Mutating a nanobody against Pcc1

The target was the transcription factor Pcc1 from Cuniculiplasma, possibly a single domain of it: MHIDLSLSGSKETIDTFLKCASPENDGFVIMERVESEKLTIKINNVKLSSIYSLTDEFLKIFEIVEKIFEDYS

The starting nanobody, numbered sequentially rather than by an antibody scheme, was: EVQLVESGGGLVQAGGSLRLSCAASGSISDDSTMRWYRQAPGKQRELVASIRRGVMELYVDSVKGRFTISRDNAENTLYLQMNSLKPEDTAVYYCWDGPYGNPDVGYWGQGTQVTVSS

Predicted complex (target, then binder):
């Protein structure tokens, strides 16, 4: 199964998310910064249950990063 | 106790477009996840697209570049813009709203039929 996940946020949020979440560009999960405020995560050749787990983990990390920057605004 | 009502389905020729709407009654949290699913006759219900807070959009590969999910918090409404429709897109489309991280807990709409003729 193949999906595209798009995350939108400030440049700082995307930069920090990449540092926290981007250990593997190995053909299953590929993260591409296509714009300063948008990240595309391609998830390939995985079962549907794995997609739910991966997207859930990415959403949790993204929320934590967003909250860090919200506390200083 | 969120109620979801889909609309906008119908019959369209291949290559055509439809816009599905999902009106929500009650309060939808900004951090809830909303999704579109579809079910073709004799097949399992499958994920089509998902959106959370307008910051995360997810598309399955079969609809990427053709479908766009969006959410209007002021109107309490979820949309699916469907372009370049194919006969394979024929299905009942369901709106879903649920808590973050648990796809098995949430609210389903009744469904709207989309039929794409060749």
């Amino acid at each position: 199964m193949h999906i595209d996940l798009s995350l939108s946020g400030s440049k700082e949020t995307i930069d920090t998310f990449l540092k926290c979440a981007s250990p593997e560009n190995d053909g299953f999960v590929i993260m591409e910064r296509v714009e300063s405020e948008k990240l595309t995560i391609k998830i390939n050749n995985v079962k549907l249950s794995s997609i739910y787990s991966l997207t859930d983990e990415f959403l949790k990390i993204f929320e934590i990063v967003e909250k860090i920057f919200e506390d200083y605004s | 106790e969120v109620q979801l009502v889909e609309s906008g389905g119908g019959l369209v020729q291949a290559g055509g477009s439809l816009r599905l709407s999902c009106a929500a009654s009650g309060s939808i949290s900004d951090d809830s996840t909303m999704r579109w699913y579809r079910q073709a006759p004799g097949k399992q219900r499958e994920l089509v697209a998902s959106i959370r807070r307008g910051v995360m959009e997810l598309y399955v590969d079969s609809v990427k570049g053709r479908f766009t999910i969006s959410r209007d918090n002021a109107e309490n409404t979820l949309y699916l813009q469907m372009n370049s429709l194919k006969p394979e897109d024929t299905a009942v489309y369901y709106c879903w709203d649920g808590p973050y991280g648990n796809p098995d807990v949430g609210y389903w709409g009744q469904g709207t039929q989309v039929t794409v003729s060749s």

All structures and outcomes described here were computed predictions, not measurements.

The first candidate carried Y100R in CDR3. Following this mutation, the complex showed greatly improved predicted binding. The starting nanobody had no reliable placement on Pcc1, whereas R100 packed against target D56 and formed salt bridges with target D56 and E63. A positive charge probably suited this acidic helical surface, despite target K60 nearby. Y100R became the running best.

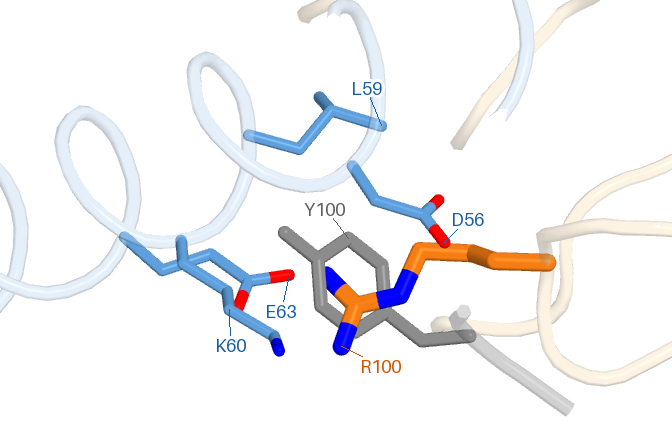
Y100R beside target D56, L59, K60 and E63, with the old side chain gray, the new one orange and target residues blue. The close-ups each come from a single predicted structure, whose polar contacts are dashed; some don't hold up in repeat predictions, and the text doesn't count them.

The effect of T33W, in CDR1, was to reduce predicted target engagement relative to the running best. Binder T33 had made no consistent contact. The tryptophan reached target L59, but binder L58 lost its packing against target L5, so the added bulk may have disturbed the neighbouring fit. The candidate was set aside.

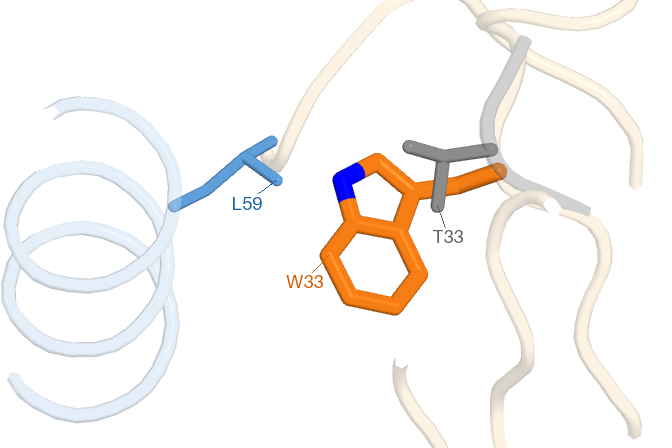
T33W beside target L59.

The thing to know about R100K is that it weakened the modelled interaction. Lysine kept the charge but only grazed target D56, losing both salt bridges, and binder L47 and V60 lost their packing too. Arginine's longer reach and broad charged tip probably mattered, and R100 stayed.

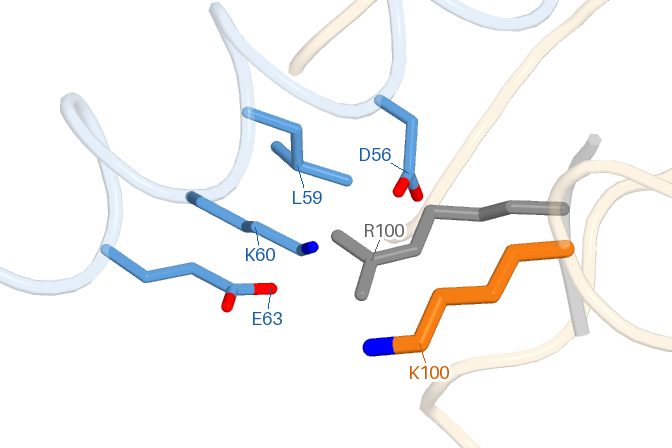
R100K beside target D56, L59, K60 and E63.

Predicted engagement by the CDR2 variant L58V waned sharply. Leucine had rested against I3 and L5 on a target strand, and with valine the nanobody could no longer be placed reliably. The shorter side chain may have fitted this hydrophobic patch poorly.

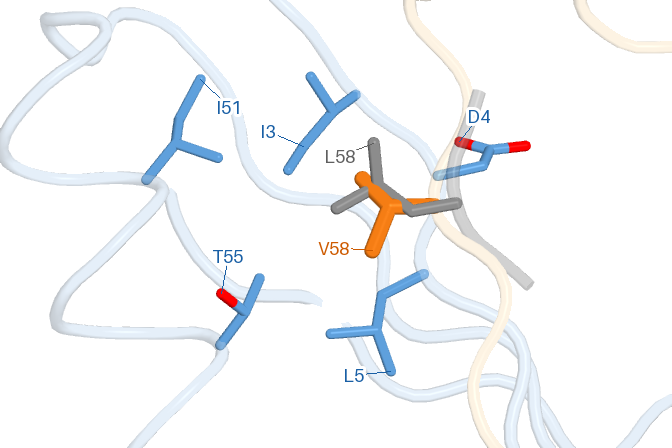
L58V beside target I3, D4, L5, I51 and T55.

Variant L58F, assessed against the target, showed a large loss in predicted affinity. No dependable binding geometry remained. Phenylalanine is larger than leucine and also hydrophobic, which suggested that target I3 and L5 needed a particular shape as well as a nonpolar partner.

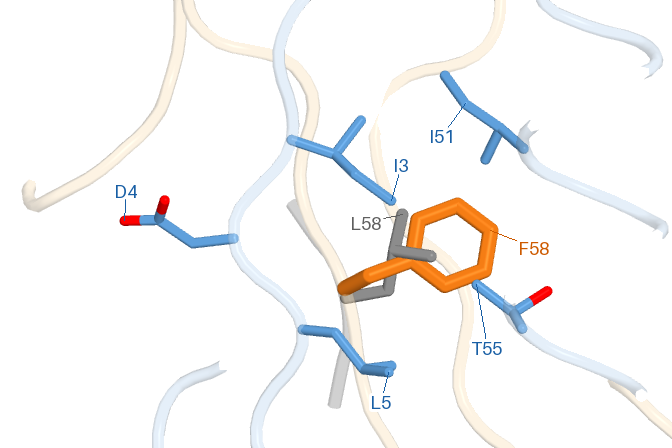
L58F beside target I3, D4, L5, I51 and T55.

Following E57T in CDR2, the complex showed impaired predicted binding. The backbone hydrogen bond to target S6 survived, but binder R100 lost its salt bridge with target D56, and binder D31 came near the similarly charged target E63. The cost therefore seemed indirect, and E57 stayed.

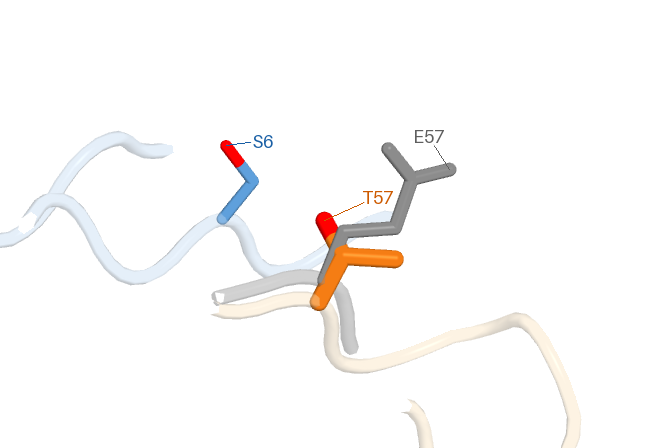
E57T beside target S6.

The effect of Y59H, in CDR2, was a steep drop in computed engagement. Histidine kept the backbone hydrogen bond to target D4, while binder M56 gained packing against target T55 and binder D31 approached target E63. That possible repulsion hardly explained so large a loss.

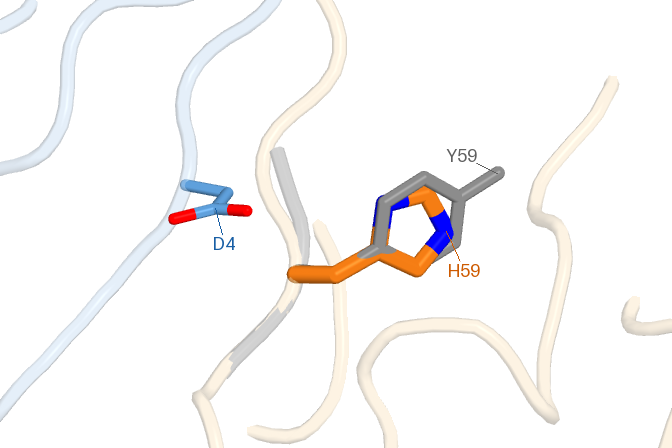
Y59H beside target D4.

The thing to know about L58N is that it greatly weakened the predicted interaction, leaving no trustworthy pose. Asparagine is close to leucine in size but polar, probably a poor match for target I3 and L5. With smaller, larger and polar replacements all faring badly, binder L58 stayed.

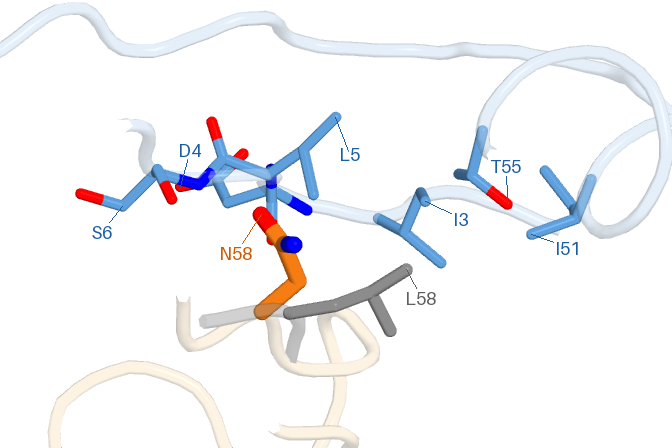
L58N, overlaid on the earlier design's pose, beside target I3, D4, L5, S6, I51 and T55.

For the candidate combining G54S in CDR2 with G101N and P103E in CDR3, modelled engagement waned. Binder position 54 lost its faint contact with target S8. N101 brushed target Y52, as the glycine had, and also target D56, while E103 replaced proline's packing against target Y52 with a hydrogen bond. Lost packing or altered loop shape may have been responsible, but no single mutation could be blamed, and none was kept.

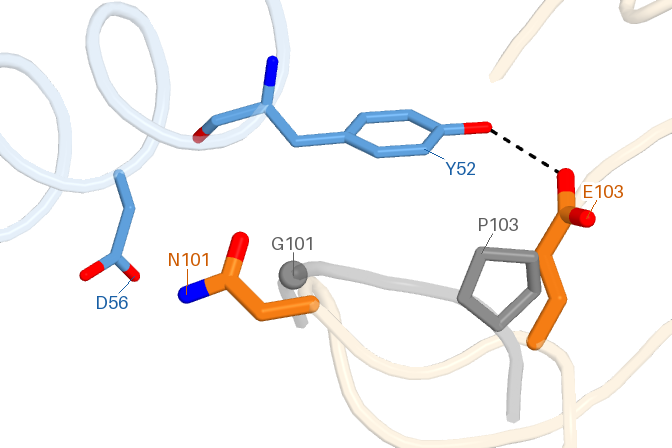
G101N and P103E beside target Y52 and D56.

Variant V55S, in CDR2, registered a large loss in predicted affinity. Valine had packed against target F62 while its backbone bonded to that of target S8. With serine, the nanobody's placement became uncertain, perhaps because a small polar group covered the aromatic ring poorly.

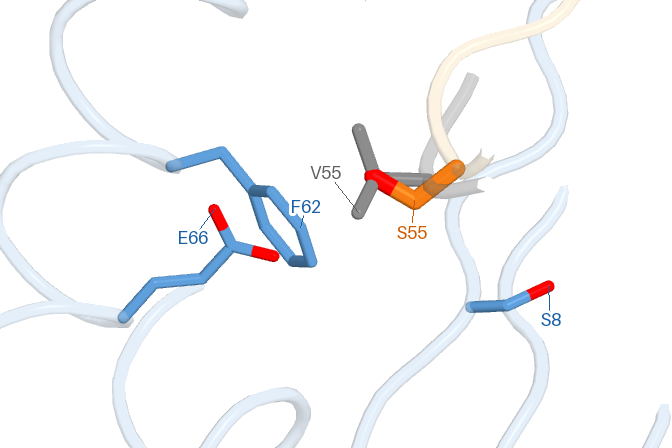
V55S beside target S8, F62 and E66.

Following R53S and M56L in CDR2 together with G101P in CDR3, predicted binding was severely impaired, and no reliable pose emerged. Binder M56 had nestled against target L5, L7 and L59, whereas R53 and G101 had only skimmed target E66 and Y52, respectively. Losing the flexible methionine was a plausible cause, but so were the lost charge and the stiffened loop.

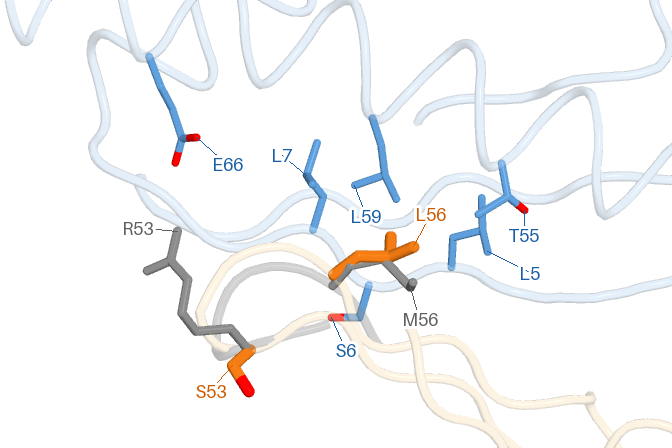
M56L and R53S beside target L5, S6, L7, T55, L59 and E66.

The effect of V55T was greatly reduced predicted engagement, again without a dependable pose. Threonine nearly matches valine in shape but swaps a methyl for a hydroxyl. Taken with serine, this suggested that the spot beside target F62 needed a nonpolar surface. The running best still carried only Y100R.

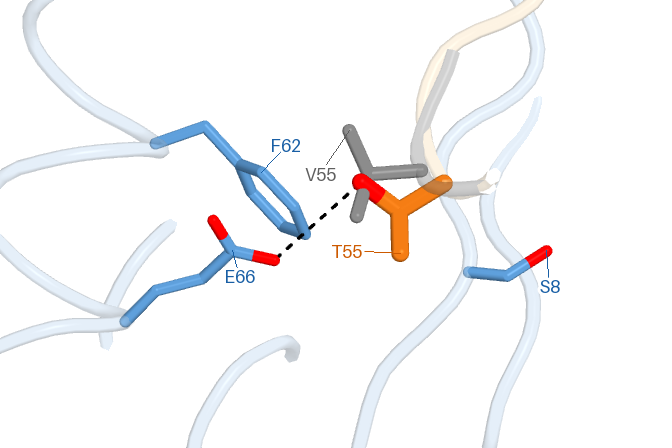
V55T beside target S8, F62 and E66.

The thing to know about R52Y, in CDR2, is that it strengthened the predicted interaction. Tyrosine preserved the packing against target L59 and replaced a salt bridge to target E63 with a hydrogen bond, while binder M56 gained contact with target T55. A ring with a polar tip may have suited this border between hydrophobic and acidic residues. R52Y joined Y100R in the running best.

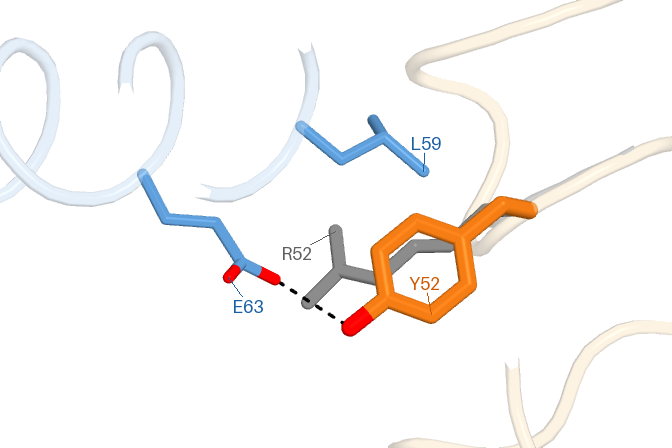
R52Y beside target L59 and E63.

Predicted engagement by the CDR3 variant D104E persisted essentially unchanged. Neither acidic side chain made a consistent contact with the target, so the extra length presumably had little to act on. The mutation was not carried forward.

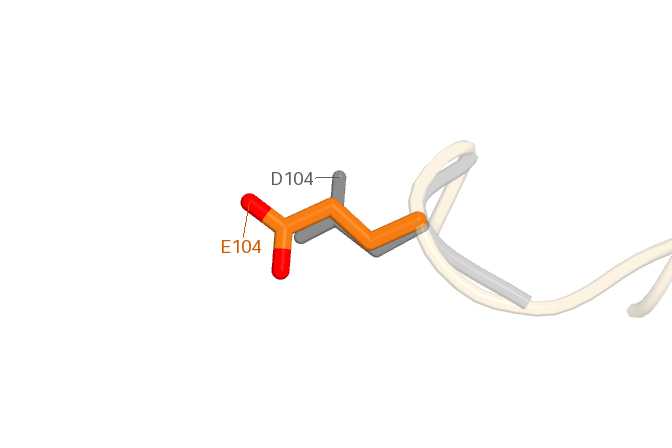
D104E, with no target residue close enough to be drawn.

The CDR2 variant combining Y52F, E57L and Y59R showed a large loss in computed affinity and could not be placed with confidence. Phenylalanine lacked the hydroxyl that could bond to target E63. Binder E57 and Y59 had paired through their backbones with target S6 and D4, and replacing them also made the loop more positive. These effects could not be separated, and the running best stood.

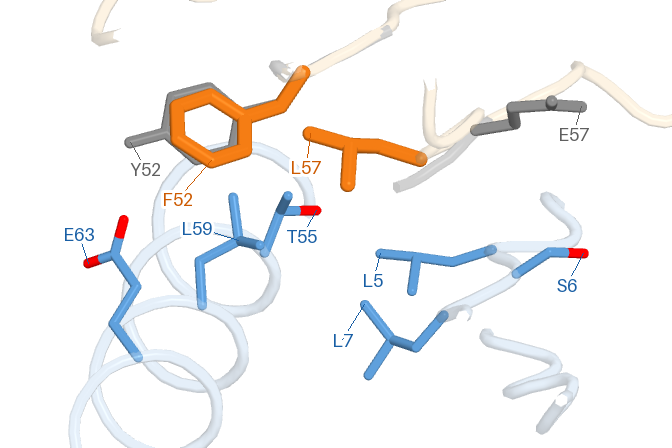
E57L and Y52F, overlaid on the earlier design's pose, beside target L5, S6, L7, T55, L59 and E63.

Following T33W and R35W in CDR1 together with G54D in CDR2, the complex showed improved predicted binding. Where threonine had made no lasting contact, W33 packed against target L5, T55 and L59 and hydrogen-bonded to the T55 backbone. W35 kept arginine's contact with target Y52 and added target T55, while D54 gave up glycine's light touch on target S8. Binder Y52 lost its bond to target E63 but gained packing against target F62, and binder M56 shifted from target T55 and L59 to F58.

Since T33W alone had lowered predicted binding, its value apparently depended on its companions. The two rings may have covered the helix together, though no mutation could be credited individually. All three entered the running best.

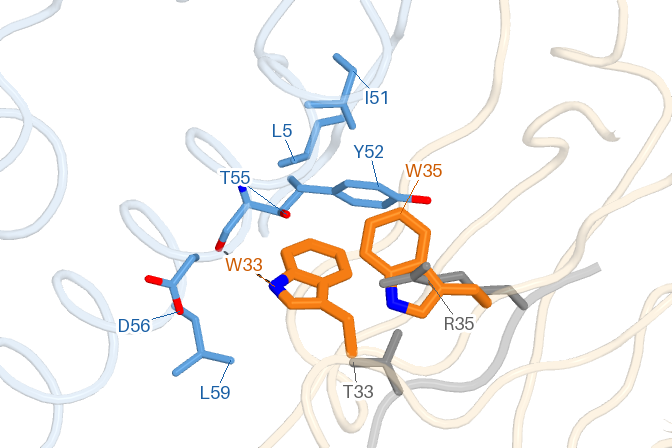
T33W and R35W beside target L5, I51, Y52, T55, D56 and L59.

Modelled engagement by the V55Y variant waned. Tyrosine kept the backbone bond to target S8 and the contact with target F62, adding packing against S8 and a hydrogen bond to target E63. Binder Y52 regained its bond to E63, and binder M56 reached target L59 and F62. However, W33 lost its hydrogen bond to target T55, W35 its packing there, and binder Y52 its contact with F62. The bulky ring may have unsettled interactions worth more than those it added, and V55 stayed.

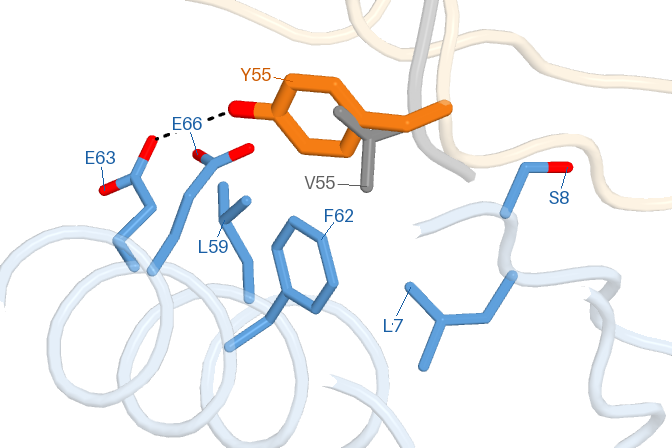
V55Y beside target L7, S8, L59, F62, E63 and E66.

The best design overall carried T33W, R35W, R52Y, G54D and Y100R. It had a confidently modelled interface and was predicted to bind far better than the starting nanobody.

Its sequence was: EVQLVESGGGLVQAGGSLRLSCAASGSISDDSWMWWYRQAPGKQRELVASIYRDVMELYVDSVKGRFTISRDNAENTLYLQMNSLKPEDTAVYYCWDGPRGNPDVGYWGQGTQVTVSS

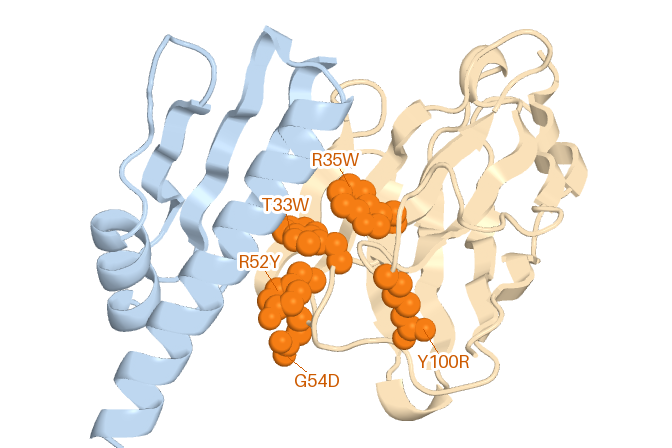
The whole final complex, with the target pale blue, the binder pale orange and the side chains that differ from the start as orange spheres.

The predictions favored a binder that paired with the first strand of Pcc1 and covered the hydrophobic surface beside it. The backbones of binder V55, E57, Y59 and D61 bonded to those of target S8, S6, D4 and H2, respectively. Along this stretch, the preferred side chains were a compact nonpolar valine at 55 against target F62 and leucine at 58 against target I3 and L5. Methionine at 56 lay against target L5, L7 and F58, though it was never varied alone.

On the helical surface, the predictions favored aromatic residues: tyrosine at binder position 52 against target L59 and F62, and tryptophans at 33 and 35 around target T55, introduced together with D54. Framework residues extended the interface, with binder Y37, L47 and V60 meeting target Y52, L48 and I3. Binder R53 and K64 formed salt bridges with target E66 and D4. Arginine was preferred over tyrosine or lysine at binder position 100, although its earlier salt bridges were not among the final design's contacts.

The predictions argued against small polar residues or bulky tyrosine at binder position 55, and against changing the size or polarity of L58. They also disfavored threonine at 57 and histidine at 59, even though the backbone bonds survived. A new contact was no guarantee of better predicted binding, particularly when it came at the expense of existing packing.